A nanobody against the bacterial enamine deaminase RidA

The nanobody covered a patch of RidA where a loop rich in proline and phenylalanine lay beside a helix bearing both hydrophobic and polar side chains. All structures and effects of mutations described here were computed, not measured.

Target sequence: MSNIIHKNPKTLFDPTPFAFAHATSTPDHGRYVFISGQSGGQDLKHSLSKDFRTQVQFALRNLETVLKEYDLKPDDVLKITVLIVDHNQEKLAIWTEEMHKTWKNNQFPASTLIPVPRLALNDMMVEVDAIAFMQE

Starting nanobody: QVQLQESGGGSVQAGGSLRLSCVASGSISSIFSMDWYRQAPGKQRELVAGILVLGVTYYGDFVKGRFTISRDNAKNTVYLQMDSLKPEDTAVYYCAALTLSDDGRIYTYWGHGTQVTVSS

Folding the sequences together gives this model.
Amino acid sequence: MSNIIHKNPKTLFDPTPFAFAHATSTPDHGRYVFISGQSGGQDLKHSLSKDFRTQVQFALRNLETVLKEYDLKPDDVLKITVLIVDHNQEKLAIWTEEMHKTWKNNQFPASTLIPVPRLALNDMMVEVDAIAFMQE
Amino acid sequence: QVQLQESGGGSVQAGGSLRLSCVASGSISSIFSMDWYRQAPGKQRELVAGILVLGVTYYGDFVKGRFTISRDNAKNTVYLQMDSLKPEDTAVYYCAALTLSDDGRIYTYWGHGTQVTVSS
């Protein structure tokens, strides 16, 4: 169970269809976990699908893998930054749908999506980092 | 411009079922999501269910498992199947269409609402 507080002011558009919250905050005590950008790598050799949705699915799975090392779940994520190569509205729809599959309770992190021309390695299409919170 | 027409509201006994329909017309190609919201007297409007342009669905915490959203693209119609209804489900139910234009502007279009009343 997450102790993160989500705020979506009623004077702003409802971000739920786009799979983010306008703001998140924490209770007074806990530890922050800063998670490096996760790619769509499928295995220890960093194999990459040529399919965007598949890379998104693995990027989110890889994020969940890091969270699990701290006994955390997606609901414990405060903020993400999403980097998408050659972003467009079709990729936005795909990203948004996969976010809804991963955050099933509609309690989404705060988010910034940044279109980029290229990521660190050839054929990377998406990268997502996160700041998570572990209440003590 | 998107126009939305809800239907299917009414009165039922607790434990009963209703199916709401929302027909979208006008400039529907820019729709990013179709959603159902509800508002009971004295409460804020709250999300019931939504369906994204590529078909993924999501639900408010209070209705998960009892309600099902679906879509018929040929008819530009979204349905809300409401089962195991409770008196606290009594509210006006609104269809909403969230559109995303090519210039990135977000517009939300609302239906007029349909009353659902669940008796004890």

Residues are numbered sequentially along each chain, not by an antibody convention. In the starting design, the first baseline, binder Phe32 in CDR1 bridged the target's loop (Pro17, Phe18) and helix (Leu92, Ala93, Thr96). CDR2 lay mainly along that helix, while CDR3 met target Phe13, Pro17, Phe18 and Gln89.

The first step, Val56→Ala with Leu98→Thr, ranked higher and became the baseline. Binder residue 56 kept target Glu97 but lost Lys101, while residue 98 kept target Phe18 but lost Pro17. Both side chains shrank, and the lost contacts did not explain the gain.

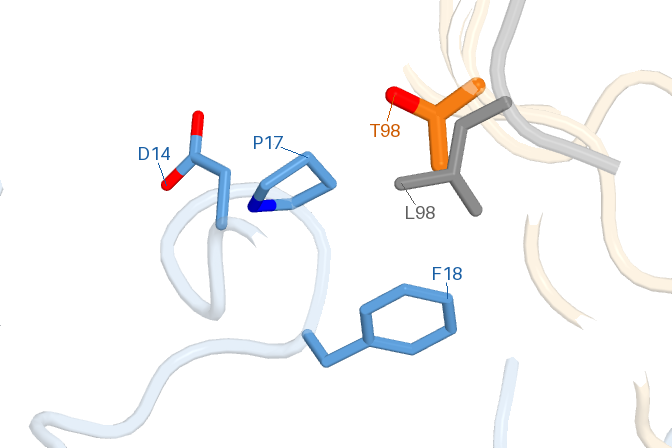
Leu98→Thr near target Asp14, Pro17 and Phe18, with the old side chain gray, the new one orange and target residues blue. Dashes in these pictures mark polar contacts in a single prediction; the text counts only contacts that most of the models share.

Tyr58→Trp with Gly104→Phe was strongly disfavored by the calculation. Binder Tyr58 had rested against target His100 and Asn106, and Gly104 had grazed target Gln89. The variant could not be placed reliably, perhaps because the added rings needed more room.

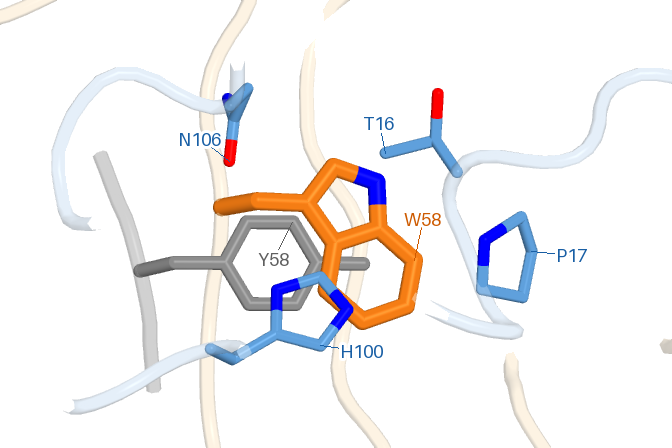
Tyr58→Trp beside target Thr16, Pro17, His100 and Asn106.

Leu52→Ala and Leu54→Ile made a much poorer predicted binder, with no dependable placement. Binder Leu52 had contacted target Pro17, Glu97 and His100, and Leu54 had met target Ala93 and Ile94. Alanine removes hydrophobic surface and isoleucine branches closer to the backbone, so either might have loosened the fit.

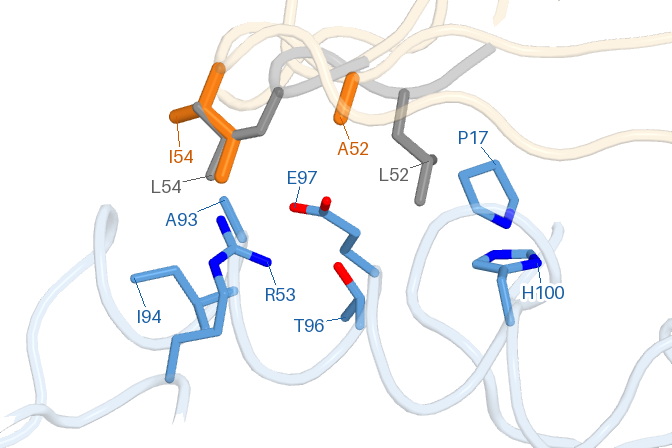
Leu52→Ala and Leu54→Ile among target Pro17, Ala93, Ile94, Glu97 and His100.

The next step, Leu54→Phe with Tyr58→Phe, ranked lower. Binder Phe54 added target Glu90 and Glu97 to the leucine's partners, Phe58 kept target His100 and Asn106, and Leu52 gained target Thr96. Broader contact was not enough. An aromatic ring beside acidic groups, or the missing tyrosine hydroxyl, may have carried a cost.

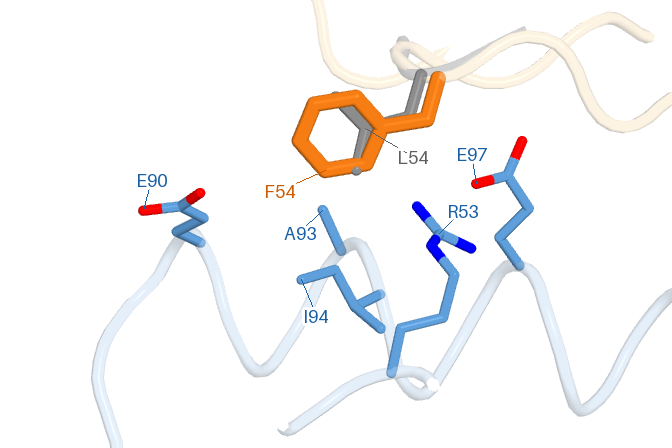
Leu54→Phe near target Glu90, Ala93, Ile94 and Glu97.

Together, Asp35→Lys, Leu52→Asp and Leu54→Phe were predicted to diminish binding greatly. Binder Asp35 had only brushed target Pro17, whereas both leucines had lain against the helix. No trustworthy complex emerged. Burying a charge at position 52 was one plausible penalty, since a carboxylate gives up its water reluctantly.

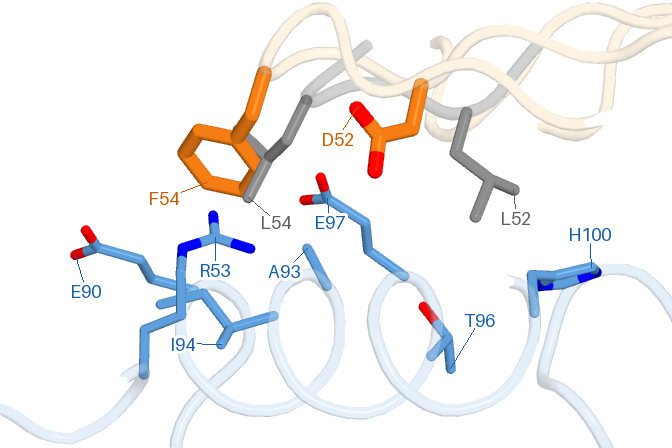
Leu52→Asp and Leu54→Phe along target Ala93, Ile94, Thr96, Glu97 and His100.

Leu54→Glu with Leu100→Ala ranked far lower. The binder's leucines had covered target Ala93 and Ile94 from position 54 and Gln89 from position 100. The new arrangement was uncertain, but a charge facing nonpolar residues and a shortened side chain could each have weakened packing.

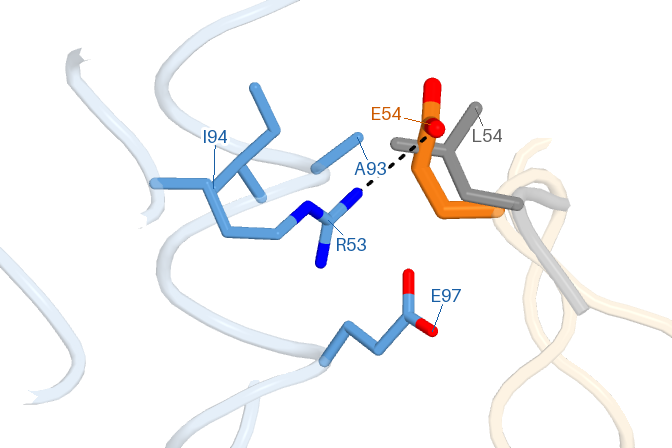
Leu54→Glu near target Arg53, Ala93, Ile94 and Glu97.

The combination of Leu54→Ile, Gly55→Glu and Leu100→Glu was heavily disfavored and gave no reliable binding geometry. It altered the same leucines and replaced a glycine that had lightly touched target Glu97. A glutamate there might have repelled that acid or restricted the backbone of CDR2.

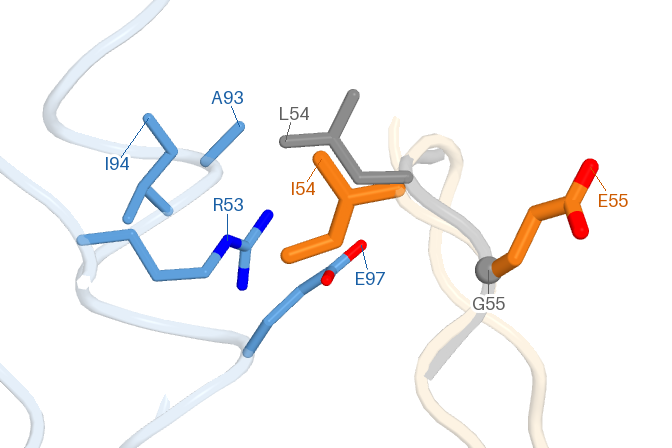
Leu54→Ile and Gly55→Glu, laid onto the baseline's pose, near target Ala93, Ile94 and Glu97.

Gly55→Arg, Ala56→Asn and Tyr59→Gln produced a far poorer predicted binder. Binder residues 55 and 56 had sat by target Glu97, and Tyr59 had formed a backbone hydrogen bond with target Asn106. Although arginine can pair with glutamate, the variant found no convincing position, suggesting that this turn preferred small residues.

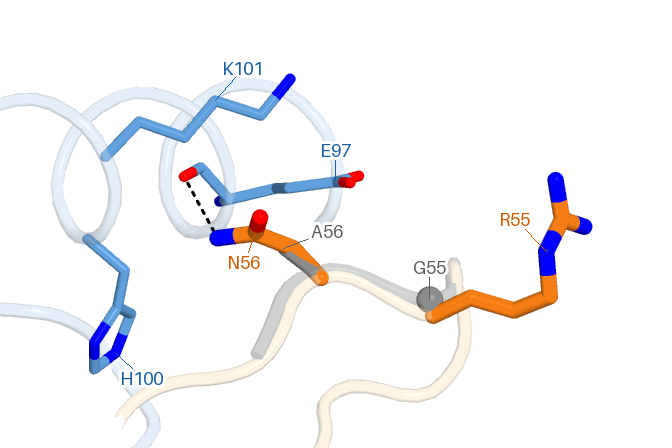
Gly55→Arg and Ala56→Asn beside target Glu97, His100 and Lys101.

Leu100→Ile with Ile106→Tyr was disfavored. Binder Ile100 kept target Gln89 and added Phe18, and Tyr106 retained target Phe13 and Phe18. Elsewhere, binder Leu52 gained target Thr96, but Phe32 lost target Pro17, a loss that may have outweighed the additions.

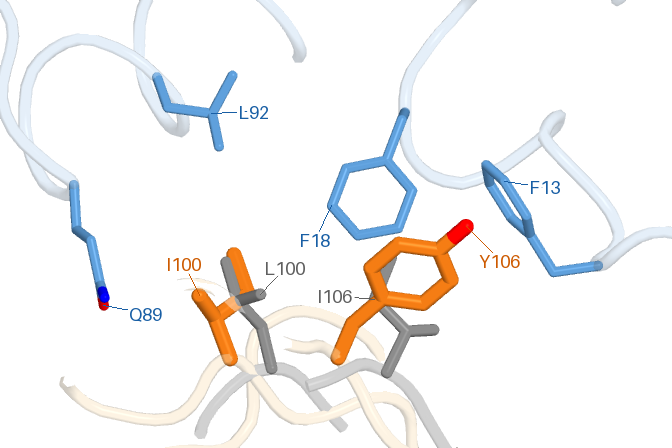
Leu100→Ile and Ile106→Tyr with target Phe13, Phe18, Gln89 and Leu92.

Tyr58→Leu and Thr98→Ser ranked far below the baseline, leaving the complex poorly defined. The binder gave up an aromatic ring that had met target His100 and Asn106, and a methyl group from the residue against target Phe18. Either could have supplied useful packing.

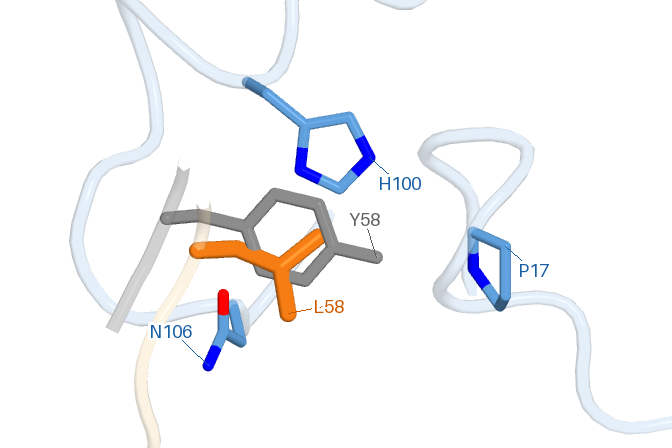
Tyr58→Leu near target Pro17, His100 and Asn106.

Asp35→Thr, Gly104→Leu and Ile106→Met were predicted to boost binding, and all entered the baseline. Where glycine had only skimmed target Gln89, binder Leu104 lay against target His87, Asn88 and Gln89. Met106 kept target Phe13 and Phe18, and Thr35 remained at the edge of target Pro17. The binder's framework residues Tyr37, Gln44 and Leu47 gained packing against target Asp14, Lys10 and Thr16 respectively, while Ser101 lost a backbone hydrogen bond to target Gln89. The wider footprint probably helped, though no single mutation could be credited.

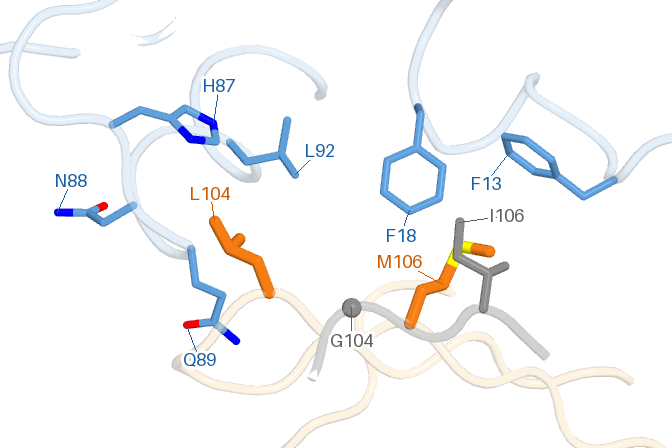
Gly104→Leu and Ile106→Met with target Phe13, Phe18, His87, Asn88 and Gln89.

Against this baseline, Gly55→Glu with Tyr58→Ile ranked much lower and could not be docked with confidence. Binder Tyr58 had by now spanned target Thr16, Pro17 and His100, a reach that isoleucine might not match. The mutation at position 55 again risked putting an acid beside target Glu97.

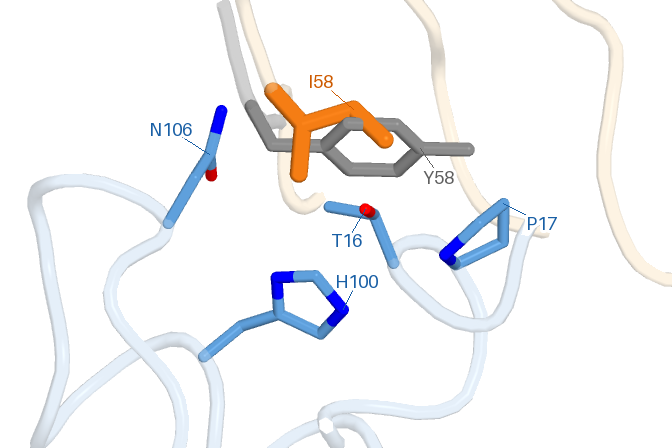
Tyr58→Ile among target Thr16, Pro17, His100 and Asn106.

Leu54→Asn with Leu104→Gln was strongly disfavored. Binder Asn54 kept target Ala93 but lost Ile94 and Glu97, and Gln104 made no lasting contact. Binder Phe32, Ser33 and Leu52 all left target Pro17, while Leu47 and Asp61 picked up target Asn106 and Asn105 respectively. Exchanging leucines for polar amides appeared to shift the whole interface.

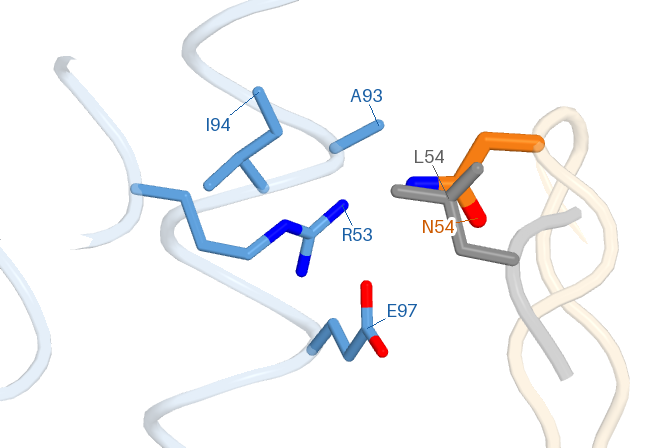
Leu54→Asn beside target Arg53, Ala93, Ile94 and Glu97.

Tyr59→Val with Ser101→Asp gave a better predicted binder, and both mutations were kept. Binder Val59 preserved the backbone hydrogen bond to target Asn106, a bond that need not depend on the side chain, and Asp101 only grazed target Gln89, as serine had. These contacts left the improvement unexplained.

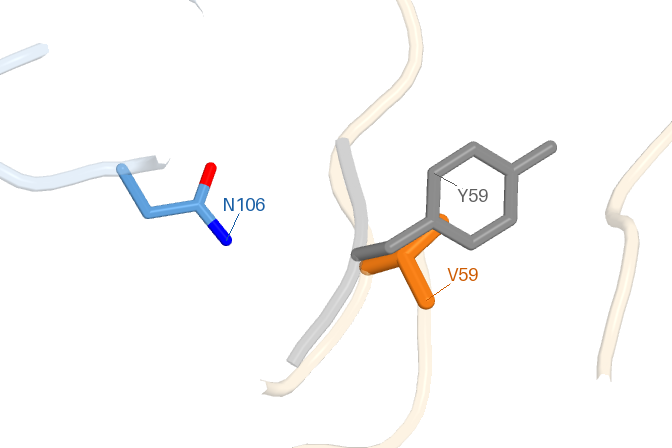
Tyr59→Val next to target Asn106.

Ser30→Asp with Phe32→Met was predicted to diminish binding sharply. Binder residue 30 had no persistent partner in either form. Met32 held target Pro17, Phe18 and Thr96 but lost Leu92 and Ala93, although binder Gly55 gained a backbone hydrogen bond to target Glu97. Flexible methionine probably bridged loop and helix less well than a rigid ring, but the added charge may also have mattered.

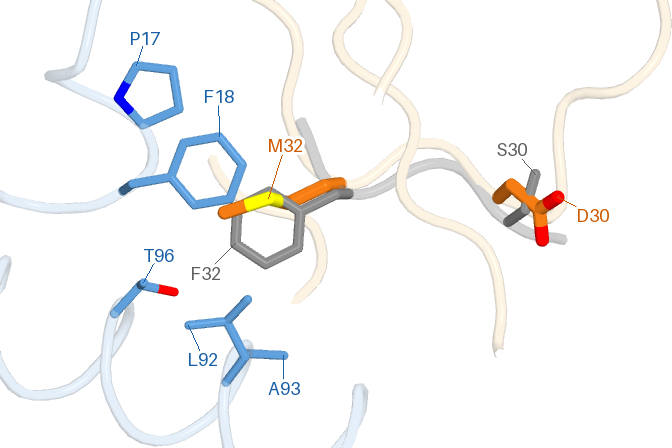
Ser30→Asp and Phe32→Met, shown with target Pro17, Phe18, Leu92, Ala93 and Thr96.

The best design carried Asp35→Thr, Val56→Ala, Tyr59→Val, Leu98→Thr, Ser101→Asp, Gly104→Leu and Ile106→Met. It ranked far higher than the start, and its interface was predicted with confidence.

Final nanobody: QVQLQESGGGSVQAGGSLRLSCVASGSISSIFSMTWYRQAPGKQRELVAGILVLGATYVGDFVKGRFTISRDNAKNTVYLQMDSLKPEDTAVYYCAATTLDDDLRMYTYWGHGTQVTVSS

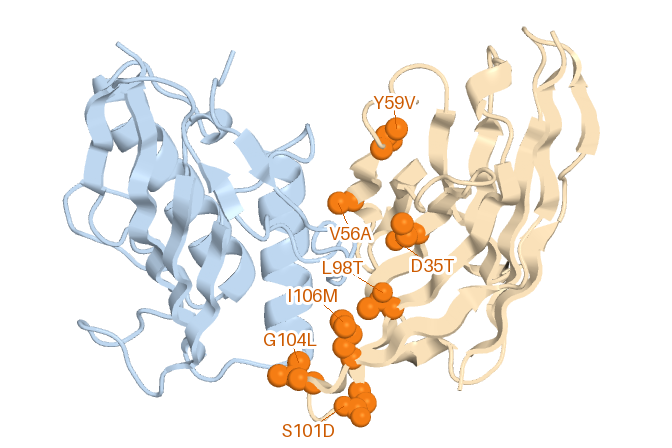
The final complex, with the target pale blue, the binder pale orange and side chains that differ from the start as orange spheres.

The predictions favored a binder that joined the target's Pro17 and Phe18 loop to the neighboring helix through hydrophobic packing. Binder Phe32 and Tyr58 supplied aromatic rings, and Leu52, Leu54 and Leu100 supplied aliphatic bulk. Every variant replacing one of these ranked lower, though mutations always came in groups, so individual preferences remain inferences. The favored binder also had small residues at 55 and 56 beside target Glu97, Thr98 and Met106 against target Phe18, Leu104 against target His87 to Gln89, and a backbone hydrogen bond from position 59 to target Asn106. The calculations argued against charged or polar replacements for the binder's contacting leucines, large charged residues at 55, and reshaping the side chains at 32, 54 or 58, even conservatively.